User: The target is Internal virion protein A.

Target sequence: MILTATTPDMLEETVRYISPNDLEEFNKMQAGRDLKATLLKSLGPTSMSIIHNGRVLASGGSNECLWFVTTRWVDTLTPKERVQMLRLLKGHLEVCRATMPADQLSNFVYEHNQPHRRLLDALGARYGFYQEYSPAGFPFRQFWL

Starting binder: GMTLREQLKKAIRRYRKTGDYAEFEAALRRIKRENGVTDEEFEAELQAVIKETMAEWFRTAGR

Predicted starting complex, target first:
Amino acid sequence: MILTATTPDMLEETVRYISPNDLEEFNKMQAGRDLKATLLKSLGPTSMSIIHNGRVLASGGSNECLWFVTTRWVDTLTPKERVQMLRLLKGHLEVCRATMPADQLSNFVYEHNQPHRRLLDALGARYGFYQEYSPAGFPFRQFWL
Amino acid sequence: GMTLREQLKKAIRRYRKTGDYAEFEAALRRIKRENGVTDEEFEAELQAVIKETMAEWFRTAGR
């Protein structure tokens, strides 16, 4: 299991196999957007992907705010592999905190995206005091890592 | 100066950067007092600005 710079091919794989909970969050944030186009626009020098057994488990980065999406391949991980993934994310987060402004490690999470919220909790996220409704009309909450 | 809406936008943008709710709440109280608006007028403007800055966040920051 490795963390590496995101290529456009890795991002296309991320889109193809995006987890249902993250696809739901994407659609509930703003209607009528193209997922592939949106993620390609977010691709930049901070973008990283987690690769395991030839598959992309997750992709993310910061382009003025944190973005992070998982693929359905995370559902195939053993408990030990889930710990490995979390350790990689925690290690990378420490690097990000040392090299990026704090406001670039923030975004909104759909209130009912439980897998995403559990990951943020494990990474030590602070949450905003109140929920805010997205342009599509669904409840989101700001977090800061 | 800045209009009420501009003052609220500045306060919200700072809160979105810092996550400091105590600072944000104090700024809102000050803005309301200094602009001499009713609770109803202030609440209406605040809700409009929250909605506008939320939409702006997703346009500029992506995702």

All structures and outcomes here are model predictions, not experimental measurements. What does A61K do in the first trial?

Advisor: Ala61, in the binder's third helix, touches target Cys65. With lysine, computed binding goes up, so this variant becomes the template, the design on which further substitutions are made. Lys61 lies against target Glu64, and binder Arg16 gains a hydrogen bond to target Gln142. Opposite charges may help, though no salt bridge to Glu64 appears.

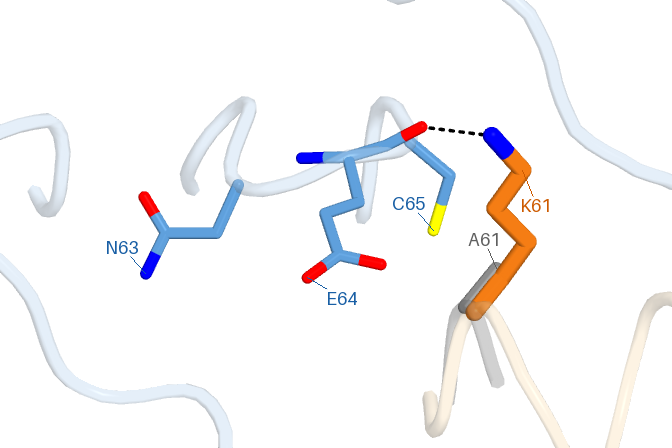
A61K, with the old side chain gray, the new one orange, and target Asn63, Glu64 and Cys65 blue. These views use one predicted model apiece and draw its polar contacts as dashes; some don't hold up in repeat predictions, and the text doesn't count them.

User: What about M54K?

Advisor: Met54, also in the third helix, nestles among target Phe108, Glu132, Tyr133, Ser134 and Phe140. The variant is a far poorer predicted binder. It has no reliable modelled placement, probably because this largely aromatic patch accommodates a charge badly.

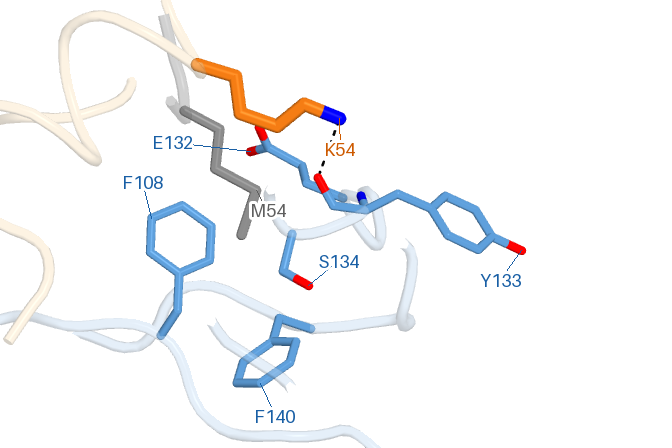
M54K with target Phe108, Glu132, Tyr133 and Phe140.

User: And K61N?

Advisor: The template's Lys61 contacts target Glu64. Predicted binding is reduced with asparagine. Asn61 touches both Glu64 and Cys65 on the target, but that may not make up for losing a positive charge beside the glutamate.

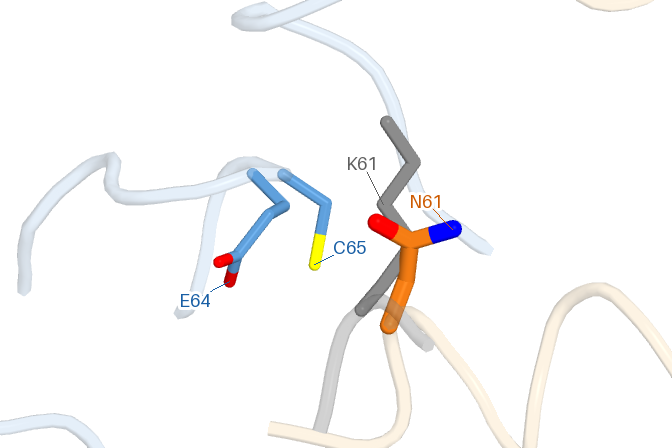
K61N beside target Glu64 and Cys65.

User: How does K61M compare?

Advisor: This again replaces the lysine next to target Glu64, and computed binding goes down. Met61 reaches target Glu64 and Cys65. Since methionine is long but neutral, charge seems to matter more than length, and Lys61 stays.

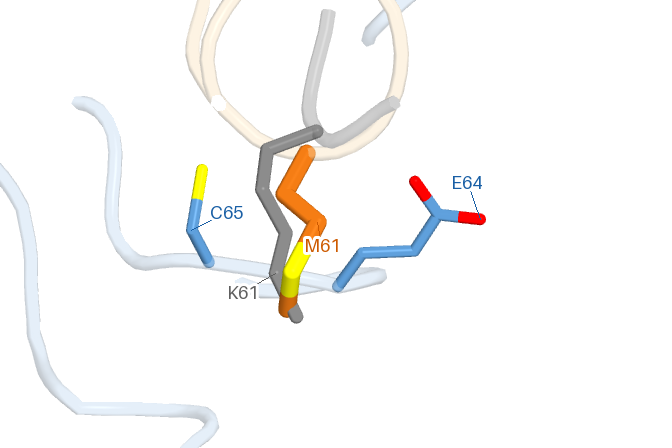
K61M beside target Glu64 and Cys65.

User: What happens with T60E?

Advisor: Thr60, in the third helix, only grazes target Glu64. Predicted binding is essentially unchanged, so the template keeps threonine. Glu60 has equally little contact, which likely explains the indifference.

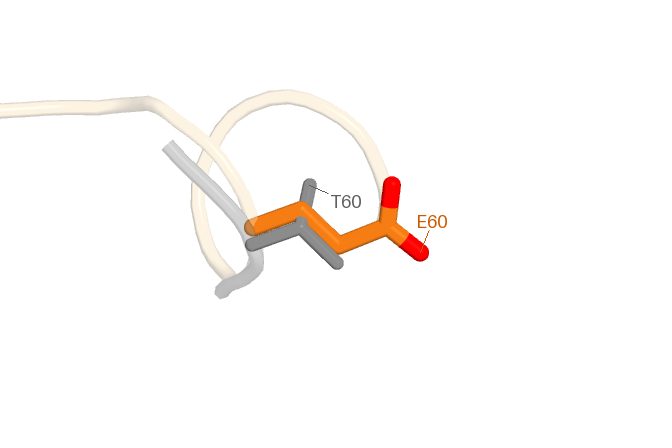
T60E, with no target residue near enough to draw.

User: What does R16T do?

Advisor: Arg16, in the binder's first helix, forms a salt bridge with target Glu132 and rests against and hydrogen-bonds to target Gln142. It also makes backbone hydrogen bonds with target Gln142 and Trp144. The variant is predicted to bind far worse. Thr16 retains only the backbone bonds, and binder Ile50 loses contact with Glu132, although binder Tyr15 gains contact with target Tyr130. The missing salt bridge is the likely cost.

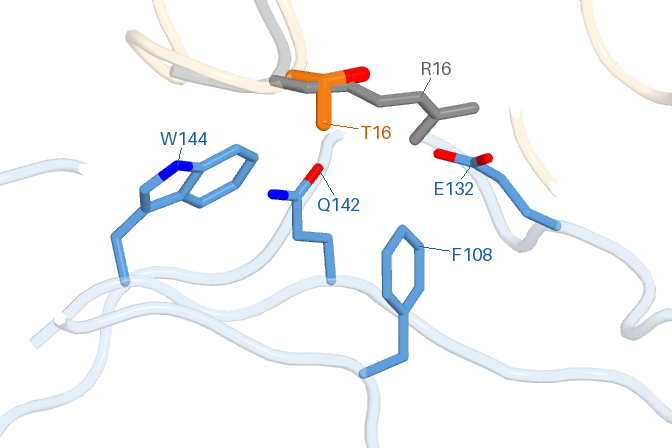
R16T with target Glu132, Gln142 and Trp144.

User: And R16Y?

Advisor: Tyrosine replaces the same arginine paired with target Glu132, and computed binding drops sharply. Tyr16 keeps the backbone bonds and leans on target Phe108 and Gln142, while binder Ile50 again loses Glu132. Aromatic contact apparently cannot replace the charge pair.

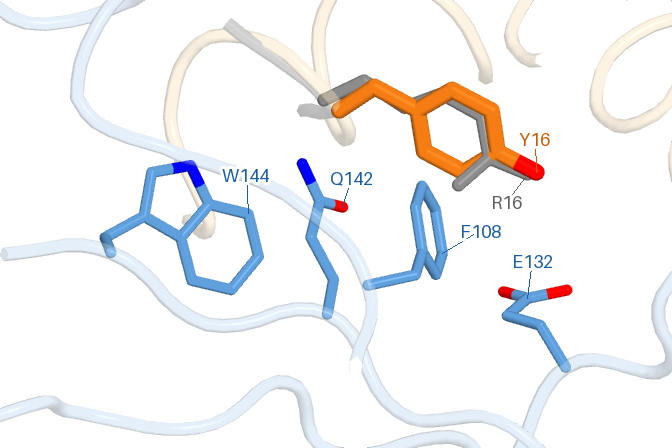
R16Y among target Phe108, Glu132, Gln142 and Trp144.

User: How does R63H fare?

Advisor: Arg63, in the loop at the binder's end, touches target Cys65 and Trp67. The variant is about level by the score and is not kept. His63 contacts target Ser42 and Trp67 and hydrogen-bonds to the serine, perhaps an even trade.

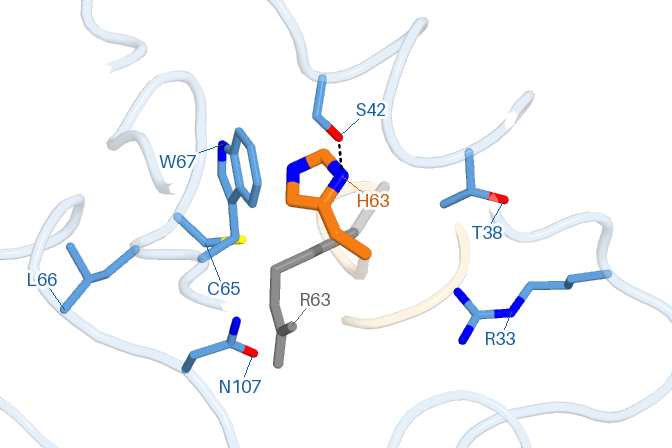
R63H near target Ser42, Cys65 and Trp67.

User: What about R16K?

Advisor: Binder Arg16 bridges to target Glu132 and bonds with Gln142 and Trp144. Lysine leaves predicted binding about the same, and the template retains arginine. Lys16 preserves the salt bridge, backbone bonds and Gln142 contact, though not the additional hydrogen bond to Gln142. This points to positive charge as the important feature.

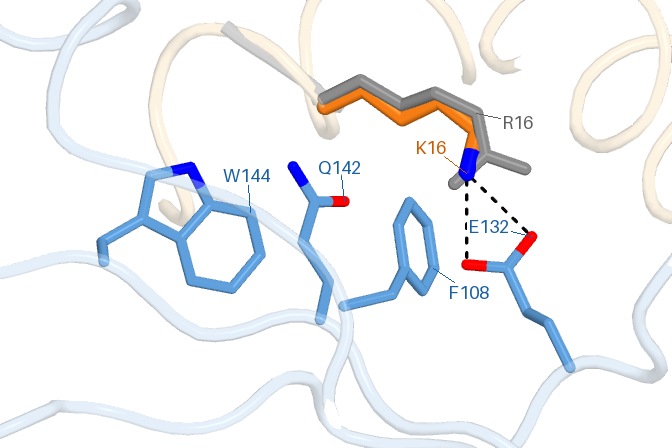
R16K with target Glu132, Gln142 and Trp144.

User: What comes of F58V?

Advisor: Phe58, in the third helix, sits against target Met29, Phe108 and Pro135. The valine variant is a better predicted binder and becomes the template. Val58 keeps Met29 and Pro135 and exchanges Phe108 for target Gln30, while binder Met54 now also reaches Met29. A smaller hydrophobic side chain may let the helix settle more comfortably.

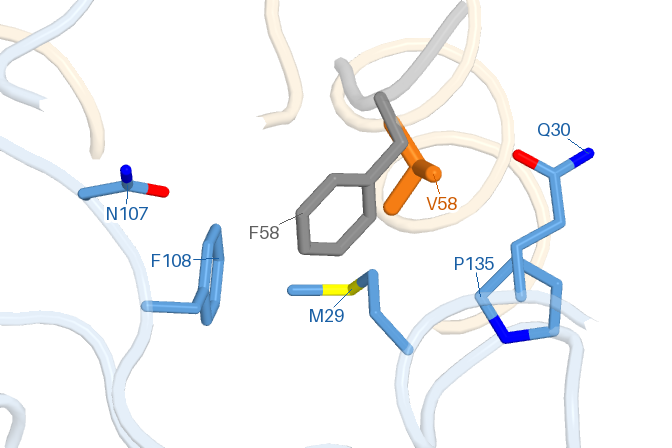
F58V among target Met29, Gln30, Phe108 and Pro135.

User: And R16L on this template?

Advisor: Binder Arg16 still engages target Glu132, Gln142 and Trp144. Predicted binding is greatly reduced with leucine. No dependable arrangement of the complex emerges, but leucine's inability to pair with glutamate is a plausible cause.

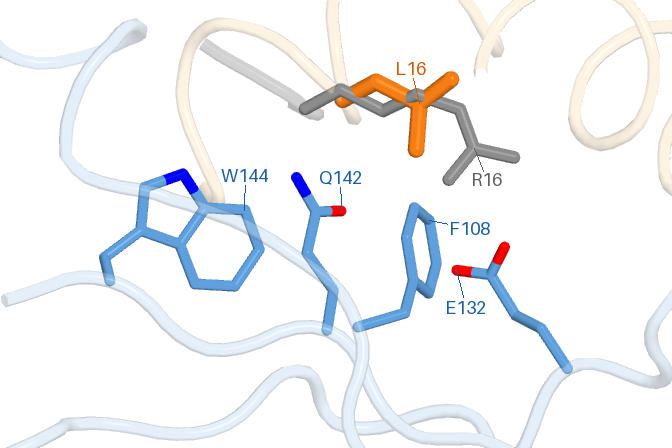
R16L with target Phe108, Glu132, Gln142 and Trp144.

User: What does R16K do with Val58 present?

Advisor: The arginine starts from those same contacts, including its bridge to target Glu132. Computed binding holds about steady, and Arg16 stays. Lys16 reproduces the bridge, backbone bonds and contact with target Gln142, supporting the charge explanation.

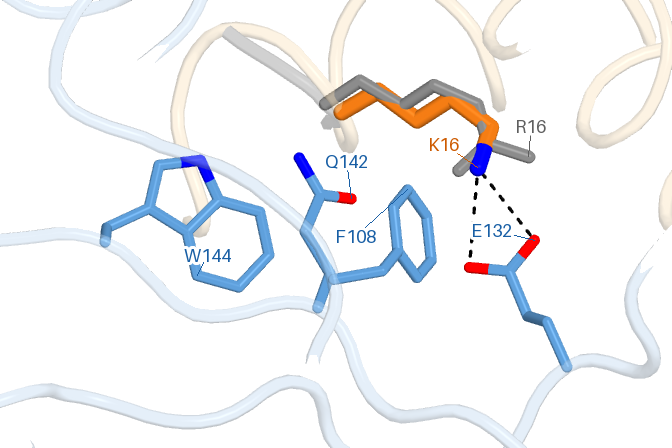
R16K near target Glu132, Gln142 and Trp144.

User: How about R63K?

Advisor: In this template, binder Arg63 hydrogen-bonds to target Ser42 and touches Ser42, Cys65 and Trp67. The variant is predicted to bind about as well and is not adopted. Lys63 keeps those neighbours but swaps the hydrogen bond for a salt bridge with target Glu64, changes that may offset each other.

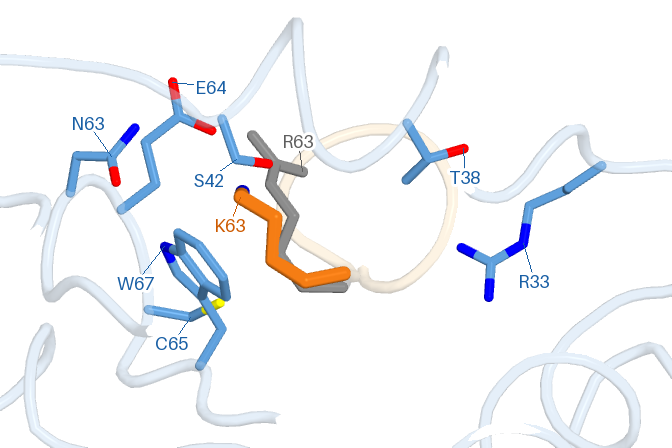
R63K with target Ser42, Glu64, Cys65 and Trp67.

User: And R63Q?

Advisor: This removes the arginine lying along target Ser42, Cys65 and Trp67. Predicted binding is again roughly unchanged, leaving the template as it is. Gln63 touches only target Thr38, suggesting that the particular contacts at this terminus contribute little.

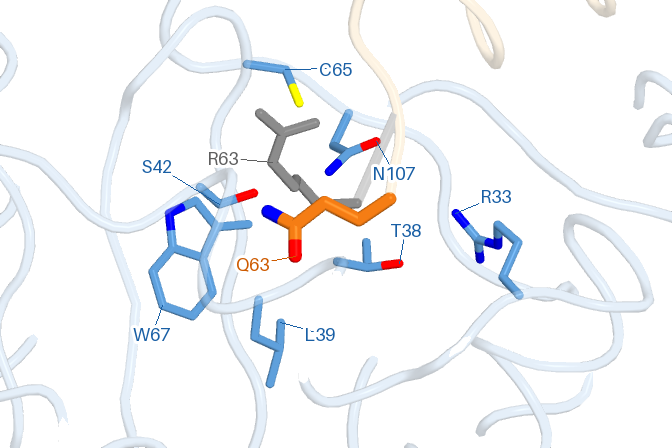
R63Q near target Thr38, Ser42, Cys65 and Trp67.

User: What happens with V58R?

Advisor: Binder Val58 meets target Met29, Gln30 and Pro135. Arginine is far inferior by the score. The binder cannot be placed with confidence, plausibly because a long, charged side chain is ill suited to this mostly nonpolar spot.

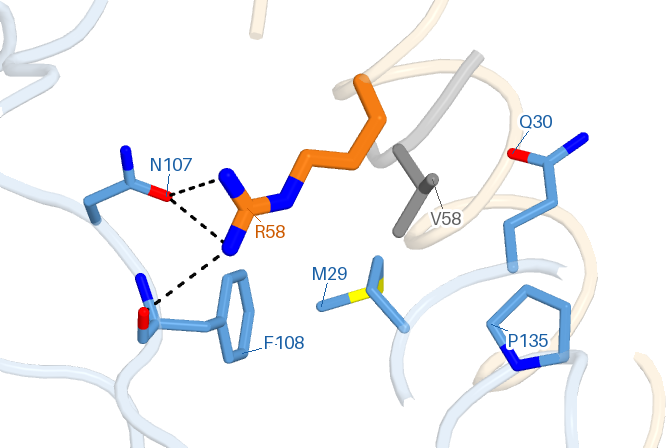
V58R with target Met29, Gln30 and Pro135.

User: What does F24H do?

Advisor: Phe24, in the binder's second helix, rests against target Tyr130. Predicted binding is improved, and this variant becomes the template. His24 maintains the contact and adds a hydrogen bond to Tyr130, which binder Ile12 now touches too. A polar ring probably suits tyrosine because it offers both a flat surface and a bonding partner.

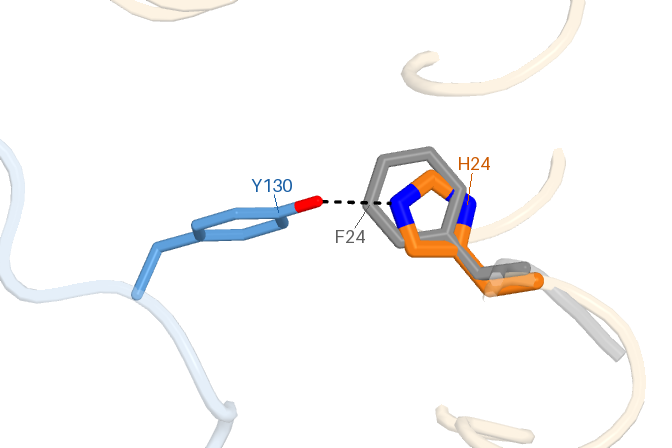
F24H beside target Tyr130.

User: How does M54F fare?

Advisor: Binder Met54 now contacts target Met29, Phe108, Glu132, Ser134 and Phe140. Computed binding hardly moves, so methionine stays. Phe54 trades Met29 for target Tyr133, while binder Trp57 picks up Met29. Set beside the lysine result, this suggests the patch accepts large hydrophobic side chains of different shapes.

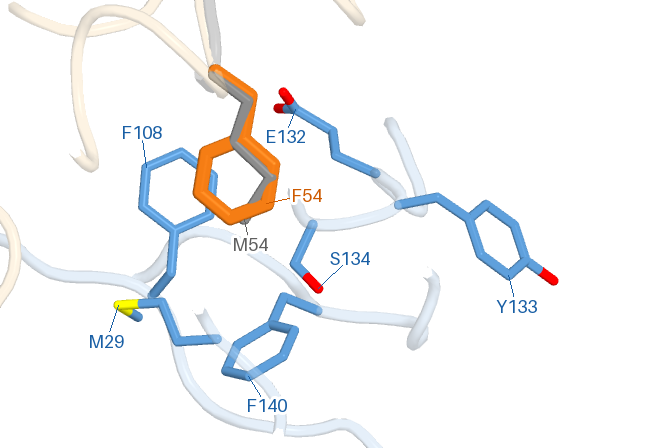
M54F among target Met29, Phe108, Tyr133 and Phe140.

User: And R16D?

Advisor: Binder Arg16 holds its salt bridge to target Glu132 and its bonds to Gln142 and Trp144. Aspartate makes a much poorer predicted binder. Asp16 instead touches Trp144 and forms a backbone hydrogen bond with target Arg126. Binder Tyr15 now lies against target Phe129 but loses its hydrogen bond there and its Trp144 contact, and binder Lys17 leaves target Asp103. Repulsion from Glu132 may displace the first helix.

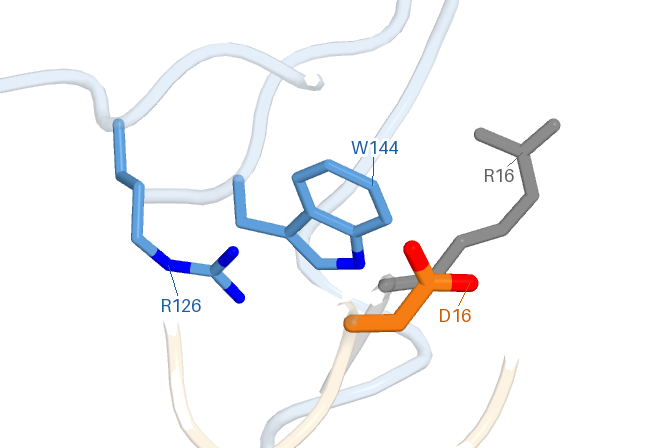
R16D with target Arg126 and Trp144, the old binder superimposed on the new pose.

User: Which design is best overall, and what does this target want from a binder?

Advisor: The best carries A61K, F58V and F24H. It is predicted to bind far better than the start, with a confidently modelled interface.

Its sequence: GMTLREQLKKAIRRYRKTGDYAEHEAALRRIKRENGVTDEEFEAELQAVIKETMAEWVRTKGR

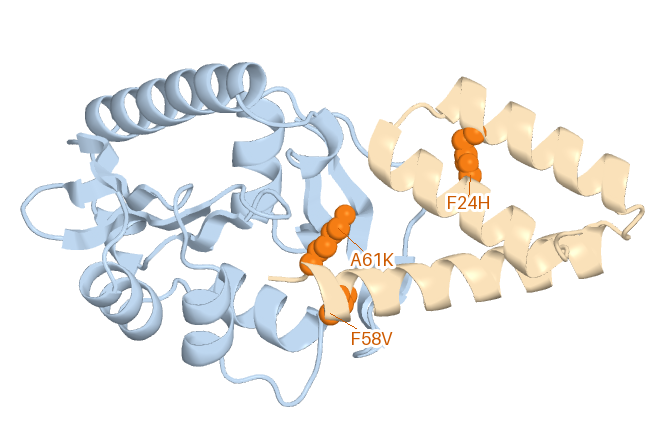
The whole final complex, with the target pale blue, the binder pale orange, and side chains that differ from the start as orange spheres.

The predictions favor arginine or lysine at binder position 16, paired with target Glu132, and a large hydrophobic residue, methionine or phenylalanine, at 54 against target Phe108 and Phe140. They prefer compact valine at 58 beside target Met29 and Pro135, and histidine at 24, hydrogen-bonded to target Tyr130. Lysine is favored at 61, possibly through attraction to target Glu64, although it shows no direct contact in the final complex.

Binder Tyr15 and Tyr21 also meet the target around Phe129, and binder Trp57 meets target Cys65, Asn107 and Phe108, but no trial tests their importance. Binder positions 60 and 63 tolerate the substitutions tried. The changes to avoid, by these predictions, are a neutral or acidic residue at 16 and a positive charge in the hydrophobic sites at 54 and 58.